Mutating a minibinder against an Arm DNA-binding domain-containing protein

The target is an Arm DNA-binding domain-containing protein from Neisseriales, possibly just one domain of it.

Target sequence: MPLTKLEVDKAKPKDDGKIAKIADGLGLSLWVMPNGAKYWRFKYRWAEKEKSLALGVYPEVSLKAARTKRDEARRILSSGTDPSLQRQNDKLARKMAEKKQL

Starting binder sequence: YRRVLRRLKSPRLRRLFRRTMRRLGRAGSFEEIPEILPEGLMALMNEDMSDEEADDAVGAIVREARRVRRRVARAQ

Folding the sequences together gives this model.
């Protein structure tokens, strides 16, 4: 079942020191750290391996924003590109552009 | 600690994990742990990694924080 904002707000860490992973759907999950911090992750498969893309921290990234980011990552994946690699390439390209603009 | 470090595939992940573990190991007071732990977890969670890598790294960090808390408690 998709998450509600209330469920995101009330999500609690596990007592055993492990990450609590609560699915919204279509690869998006809320990860609750043992210290209570909440992060958005997108789980997908690439080259026969499971991968997880960092989508940001709740509440800075809202449930709605996380879903938008998940949908974008899904579009990139369906086009045949690894969303994690594309993010890293975009970050590198920005750093190179910044160096040229000294 | 060594086993988890070896399983992290990225040099960046390994550096972030190693830094957090070393800072926790040096902590001498209860107050230092809540400064170190959130910073270390946040740095790791900004990185793309497998679920297994995340579980291993977070688990090791939490275990170290608990170990350090016990050590500090005994010293008081």
């Amino acid at each position: 079942m998709p998450l509600t904002k209330l469920e995101v707000d009330k999500a609690k860490p596990k007592d055993d020191g492990k990450i609590a992973k609560i699915a919204d759907g279509l690869g998006l999950s809320l990860w609750v750290m043992p210290n209570g911090a909440k992060y958005w992750r997108f789980k997908y498969r690439w080259a026969e391996k499971e991968k997880s893309l960092a989508l940001g921290v709740y509440p800075e990234v809202s449930l709605k924003a996380a879903r938008t980011k998940r949908d974008e990552a899904r579009r990139i994946l369906s086009s045949g590109t690894d969303p994690s690699l594309q993010r890293q390439n975009d970050k590198l390209a920005r750093k190179m552009a910044e160096k040229k603009q000294l | 600690y060594r086993r988890v470090l070896r399983r992290l595939k990225s040099p960046r992940l390994r550096r972030l994990f190693r830094r957090t573990m070393r800072r926790l190991g040096r902590a001498g007071s209860f107050e230092e742990i809540p400064e170190i732990l959130p910073e270390g977890l946040m740095a790791l969670m900004n990185e793309d990694m497998s679920d297994e890598e995340a579980d291993d790294a977070v688990g090791a960090i939490v275990r170290e924080a608990r170990r350090v808390r016990r050590r500090v408690a005994r010293a008081q």

Every structure and every effect on binding described here is computed rather than measured.

The first candidate makes D48G in the starting binder, our initial template. D48 sits in a loop, where it rests against target L53, hydrogen-bonds to target S84 and the A54 backbone, and forms a salt bridge with target R87. Per the model, D48G probably lowers affinity. Glycine only grazes target S52, and losing the carboxylate's polar network is the likely cost. The template keeps D48.

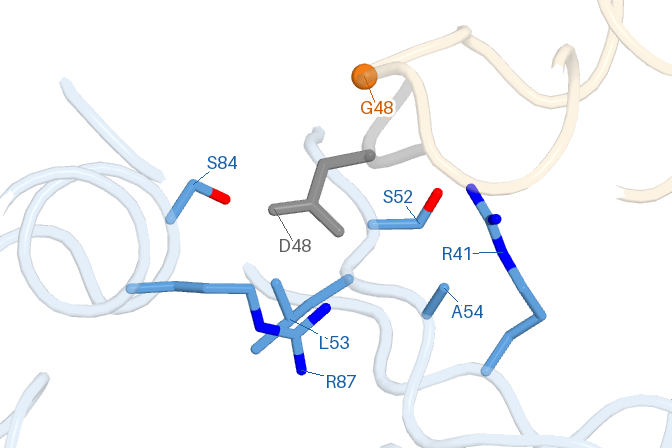
D48G among target R41, S52, L53, A54, S84 and R87, with the old side chain gray, the new one orange and target residues blue. Throughout, dashed lines are the polar contacts of just the one model drawn; the discussion ignores those that don't recur across predictions.

Next comes E47D, in the same loop, where the binder's E47 hydrogen-bonds to target R41 through its backbone. Once this variant is adopted, the binder is predicted to bind more loosely. The backbone bond survives, so the contacts do not explain the loss. E47 stays.

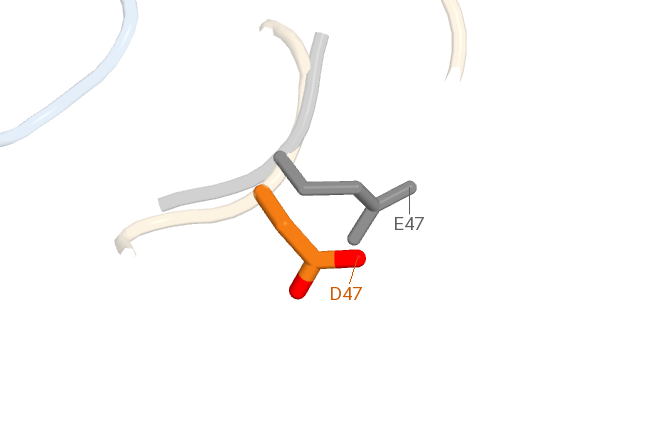
E47D, with no target residue near enough to be drawn.

D48F puts an aromatic ring in place of the aspartate that links target A54, S84 and R87. The modelled interface is plausibly less stable. Phenylalanine lies against S84 but makes neither the hydrogen bonds nor the salt bridge. Taken with the glycine result, this suggests that the site rewards polar chemistry that bulk cannot replace, and the template is unchanged.

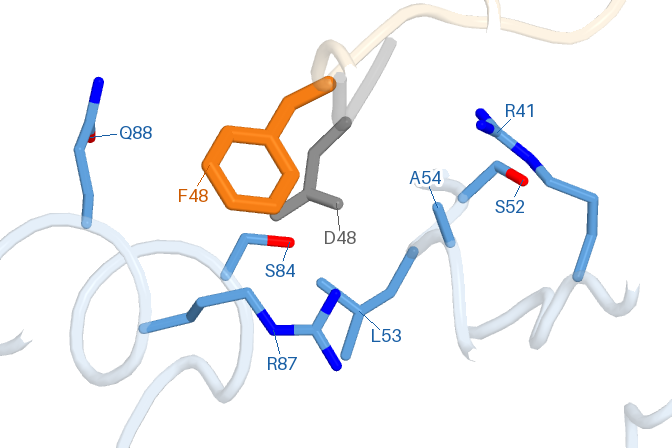
D48F with target R41, S52, L53, A54, S84, R87 and Q88.

M42D/D55E changes two helices. In the binder's third helix M42 only brushes target Y39, while in the fourth D55 forms a salt bridge with target K21. Per the model, the pair probably leaves affinity about where it was. D42 is just as marginal a contact. E55 keeps the bridge, packs against target I19 and K21 and hydrogen-bonds to the I19 backbone, yet there is no net gain, and neither mutation is kept.

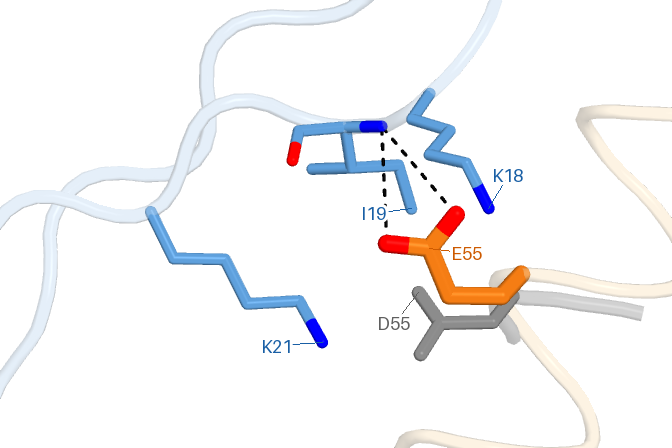
D55E beside target K18, I19 and K21.

A54V enlarges a fourth-helix alanine of the binder that sits against target W31. With valine there, the binder is predicted to bind far more loosely. The model cannot place this complex with confidence, so there are no new contacts to read. My guess is that a branched side chain has no room against the tryptophan. Alanine stays.

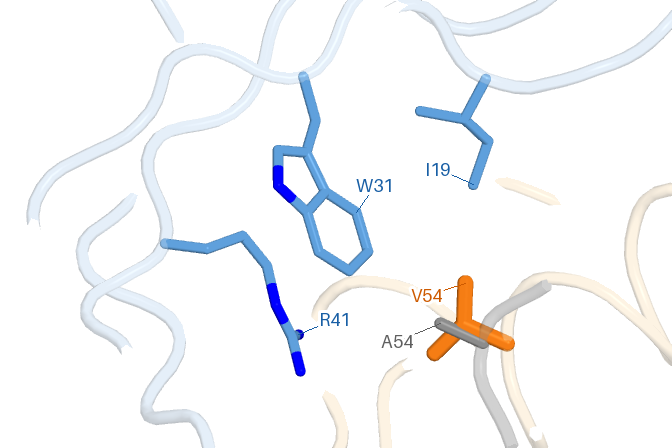
A54V with target I19, W31 and R41.

M49V alters a binder loop residue whose backbone hydrogen-bonds to target R41 and to the backbone of target S52, both on strands. The resulting interface is plausibly less stable in the prediction. The R41 bond remains but the S52 bond goes, perhaps because branching so near the main chain shifts the loop. The template retains M49.

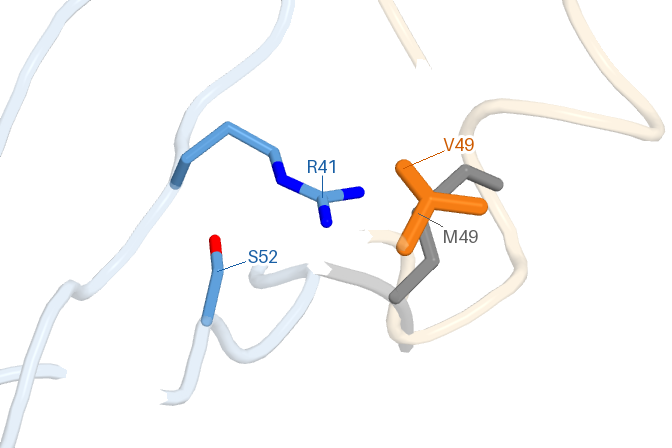
M49V next to target R41 and S52.

M42H returns to the third-helix methionine that hardly reaches target Y39. Per the model, it probably boosts affinity. Histidine hydrogen-bonds to the tyrosine, which neither methionine nor aspartate did, so a ring with suitable reach and polar atoms seems to turn a glancing contact into a specific one. This candidate becomes the template.

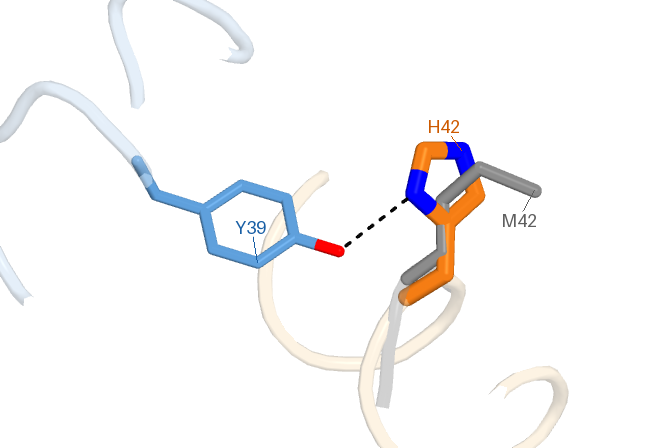
M42H and target Y39.

E47D is now tested with H42 in place, again shortening the glutamate whose backbone binds target R41. The binder is expected to hold the target more loosely. As before, the backbone bond is intact and the contacts offer no explanation. An effect on the loop's own conformation is conceivable, and E47 remains.

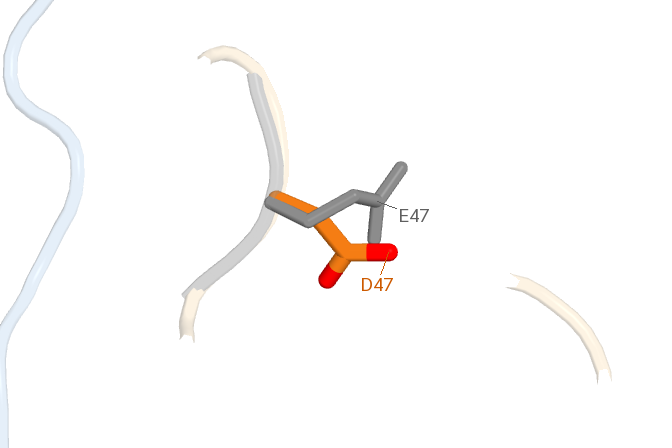
E47D on the M42H template, with no target residue within drawing range.

D51E lengthens an acid at the start of the binder's fourth helix, where D51 forms salt bridges with target K21 and K43 and touches target W31. The computed interface is plausibly more stable. Glutamate preserves those contacts and also packs along K21. The extra methylene probably gives a better fit, enough to outweigh the like charge of target E50 nearby. E51 joins H42 in the template.

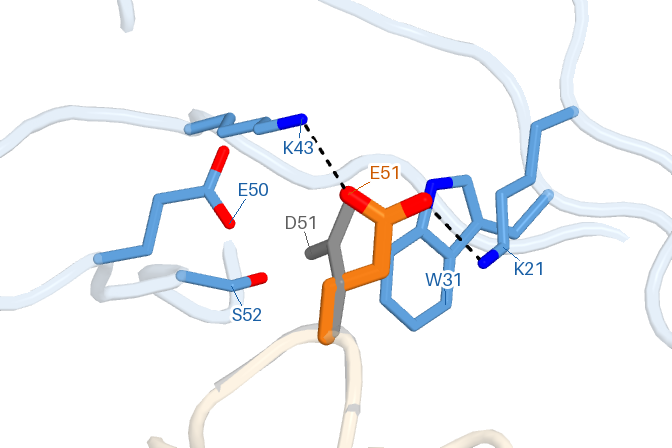
D51E among target K21, W31, K43, E50 and S52.

K9Q neutralizes a binder loop lysine that lies near another positive charge, target K49. Per the model, this probably does little to affinity. Glutamine makes no lasting target contact, and any repulsion it relieves was presumably minor. It is not carried forward.

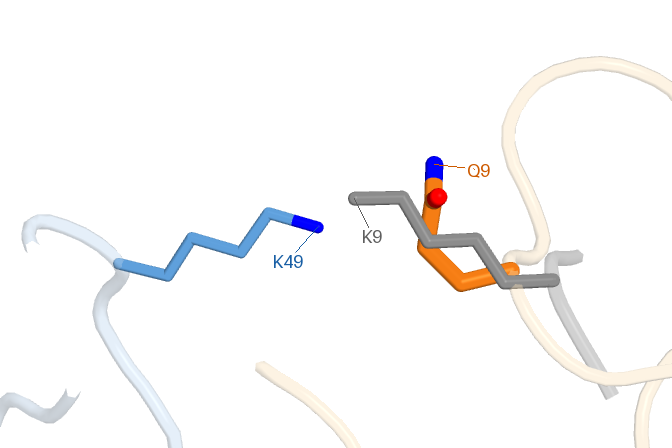
K9Q and target K49.

In L41E/V58L, the binder's third-helix L41 has only glancing contact with target M33, N35 and Y39, while its fourth-helix V58 packs against target I19 and P34. With both mutations, predicted binding is much looser. E41 lies against M33 and hydrogen-bonds to N35, and L58 adds M33 to the valine's partners, but the binder's H42 loses its bond to Y39. Crowding or a new charge near M33 may disturb the fit, though I cannot separate the two mutations. Both are dropped.

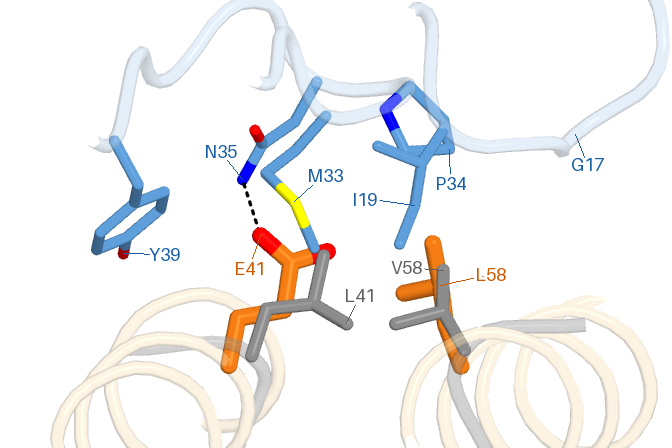
L41E/V58L with target G17, I19, M33, P34, N35 and Y39.

Y1W/N46M changes the binder's first residue, which has no steady target contact, and N46 at the end of its third helix, which just grazes target A54. The interface comes out plausibly more stable in the model. W1 also stays clear of the target, whereas M46 packs against target Y39 and G56, and the binder's H42 now rests on target Y39 and V57. That added packing is a possible explanation, but neither mutation is tested alone. Both enter the template.

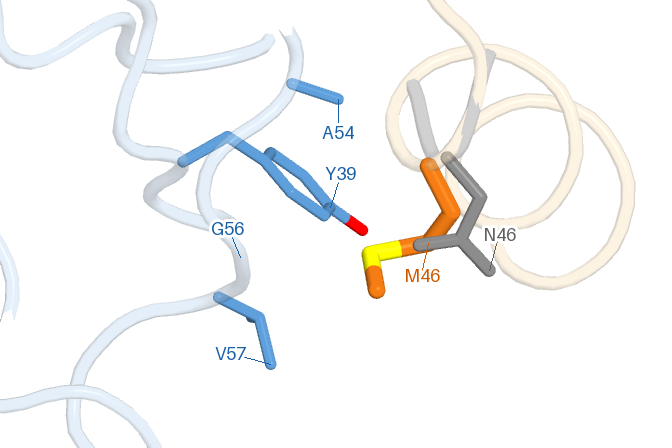
N46M with target Y39, A54, G56 and V57.

L16I swaps isomers in the binder's second helix, at a position without persistent target contact. Per the model, affinity is probably about the same. Isoleucine does not engage the target either, consistent with a conservative change outside the interface. The template keeps L16.

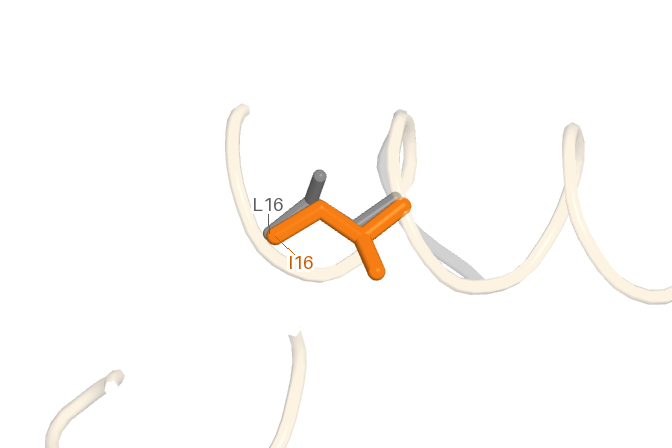
L16I, with no target residue close enough to show.

M45D/M46L replaces neighboring methionines in the binder's third helix. M45 packs against target W31, M33 and Y39 and binds target R41 through its backbone, while M46 covers target Y39 and G56. This variant is predicted to bind far more loosely. D45 touches only target Y39 and V57, L46 loses steady contact, and the binder also gives up H42's packing and E47's bond to R41. A short acid on a hydrophobic patch is an obvious suspect, although M46L may contribute. Both methionines stay.

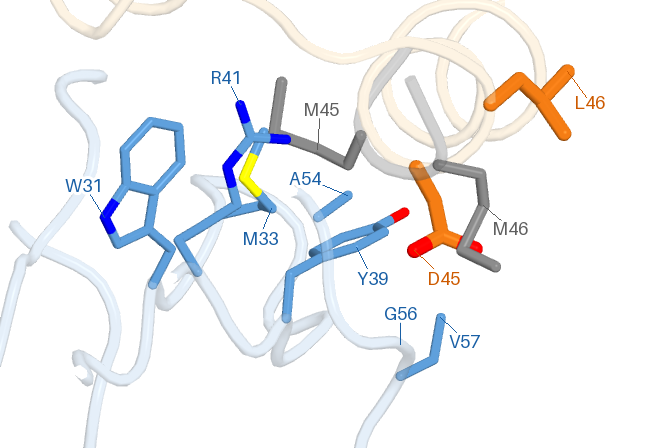
M45D/M46L with target W31, M33, Y39, R41, A54, G56 and V57.

E35R reverses a charge in the binder's third helix, where E35 has no regular partner on the target. The modelled interface is plausibly as stable as before. Arginine finds no partner either, so charge here seems to matter little, and the template is left alone.

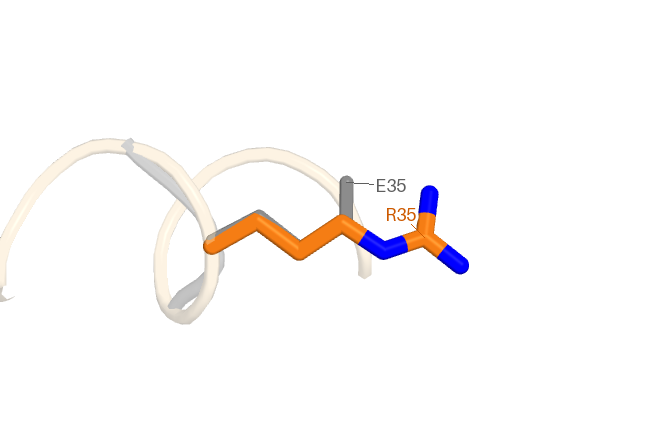
E35R, with no target residue near enough to appear.

R66Y lies further along the binder's fourth helix. R66 hydrogen-bonded to the backbone of target D15 in the starting design, but now only skims the D15, D16 and G17 loop. Per the model, the mutation probably makes little difference to affinity. Tyrosine has no steady contact, suggesting that this edge of the interface contributes little. R66 is retained.

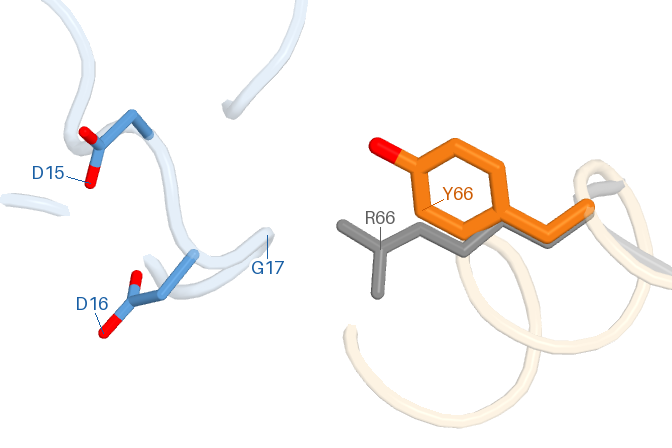
R66Y near target D15, D16 and G17.

M46Q puts a polar side chain of similar length where the binder's methionine packs against target Y39 and G56. The variant is expected to bind much as before. Glutamine only brushes target Y39 and A54, the binder's H42 stops packing on Y39, and its M49 loses the backbone bond to target R41 while gaining one to S52. This tolerance cautions against crediting the earlier Y1W/N46M gain to methionine packing alone. The template keeps M46.

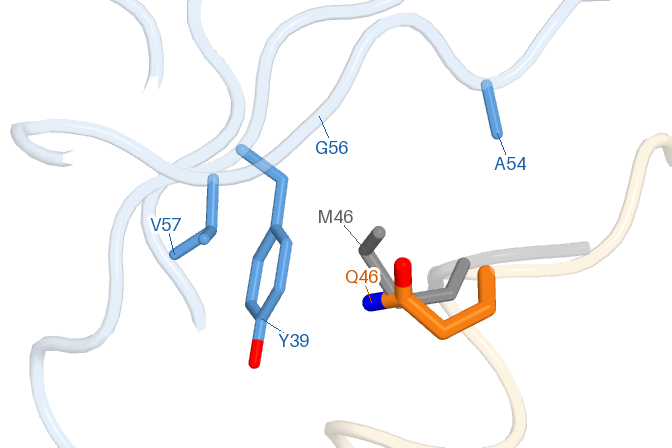
M46Q with target Y39, A54, G56 and V57.

V58E introduces an acid where the binder's valine meets target I19 and P34. The predicted interface is plausibly less stable. Glutamate touches the same residues, but the binder's V62 comes off P34 and its H42 off target V57. A charge is probably a poor match for this nonpolar surface, and valine stays.

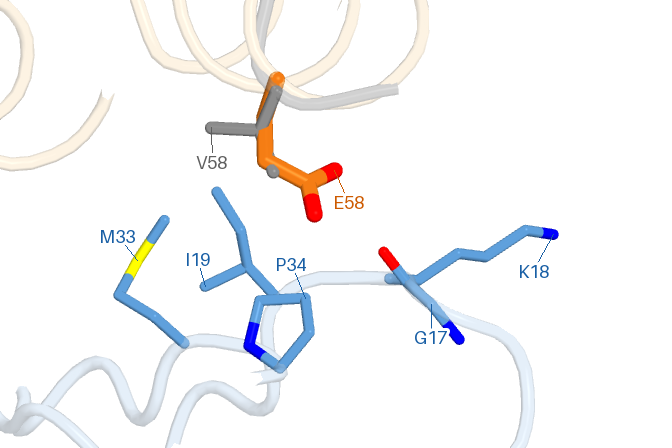
V58E with target G17, K18, I19, M33 and P34.

M45F places a rigid ring where the binder's methionine fits against target W31, M33 and Y39. Per the model, it probably lowers affinity. Phenylalanine keeps those partners and the backbone bond to target R41, and even reaches target I19, but the binder's H42 loses its original hydrogen bond to Y39 and its packing on Y39 and V57. The bulkier ring may reposition the helix at its neighbor's expense. M45 is kept.

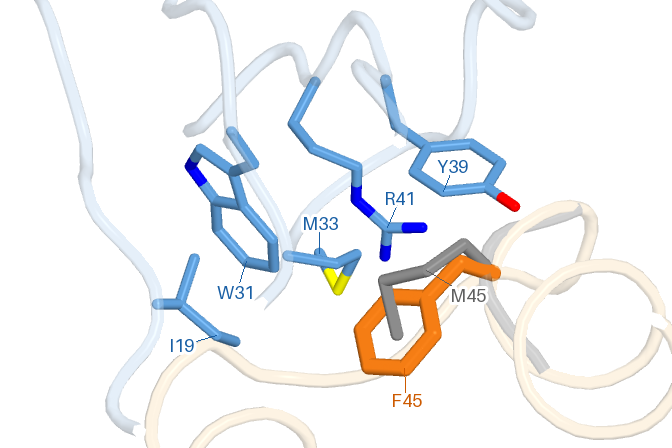
M45F with target I19, W31, M33, Y39 and R41.

The best design overall is therefore Y1W/M42H/N46M/D51E, which is predicted to bind far better than the starting binder and has a confidently modelled interface.

Final binder sequence: WRRVLRRLKSPRLRRLFRRTMRRLGRAGSFEEIPEILPEGLHALMMEDMSEEEADDAVGAIVREARRVRRRVARAQ

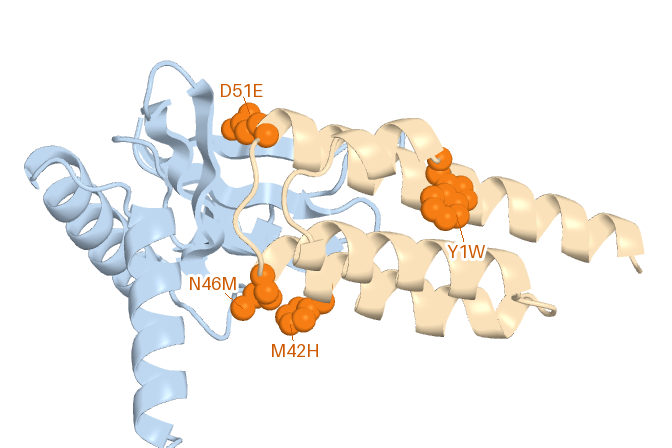
The final complex, with the target pale blue, the binder pale orange and side chains that differ from the start shown as orange spheres.

For this target, the predictions favor a binder whose third helix, following loop and fourth helix fit closely against the target's strands. The nonpolar contacts call for a flexible methionine at binder position 45 against target W31, M33 and Y39, a small alanine at 54 against W31, and valines at 58 and 62 by target P34. Histidine at binder position 42 supplies a hydrogen bond to target Y39, and position 46 accepts methionine or glutamine.

Around these, the predictions favor acids facing the target's basic residues: aspartate at binder position 48 for target R87, S84 and the A54 backbone, glutamate at 51 for target K21 and K43, and an acid at 55 for K21. The binder's E47 and M49 are best preserved, even though their bonds to the target use the backbone. The changes tried at binder positions 9, 16, 35 and 66 matter little. What to avoid, by these predictions, is removing the carboxylate at 48, putting acids on the nonpolar patches, enlarging 45 or 54, and adding contacts at the price of those H42 already makes.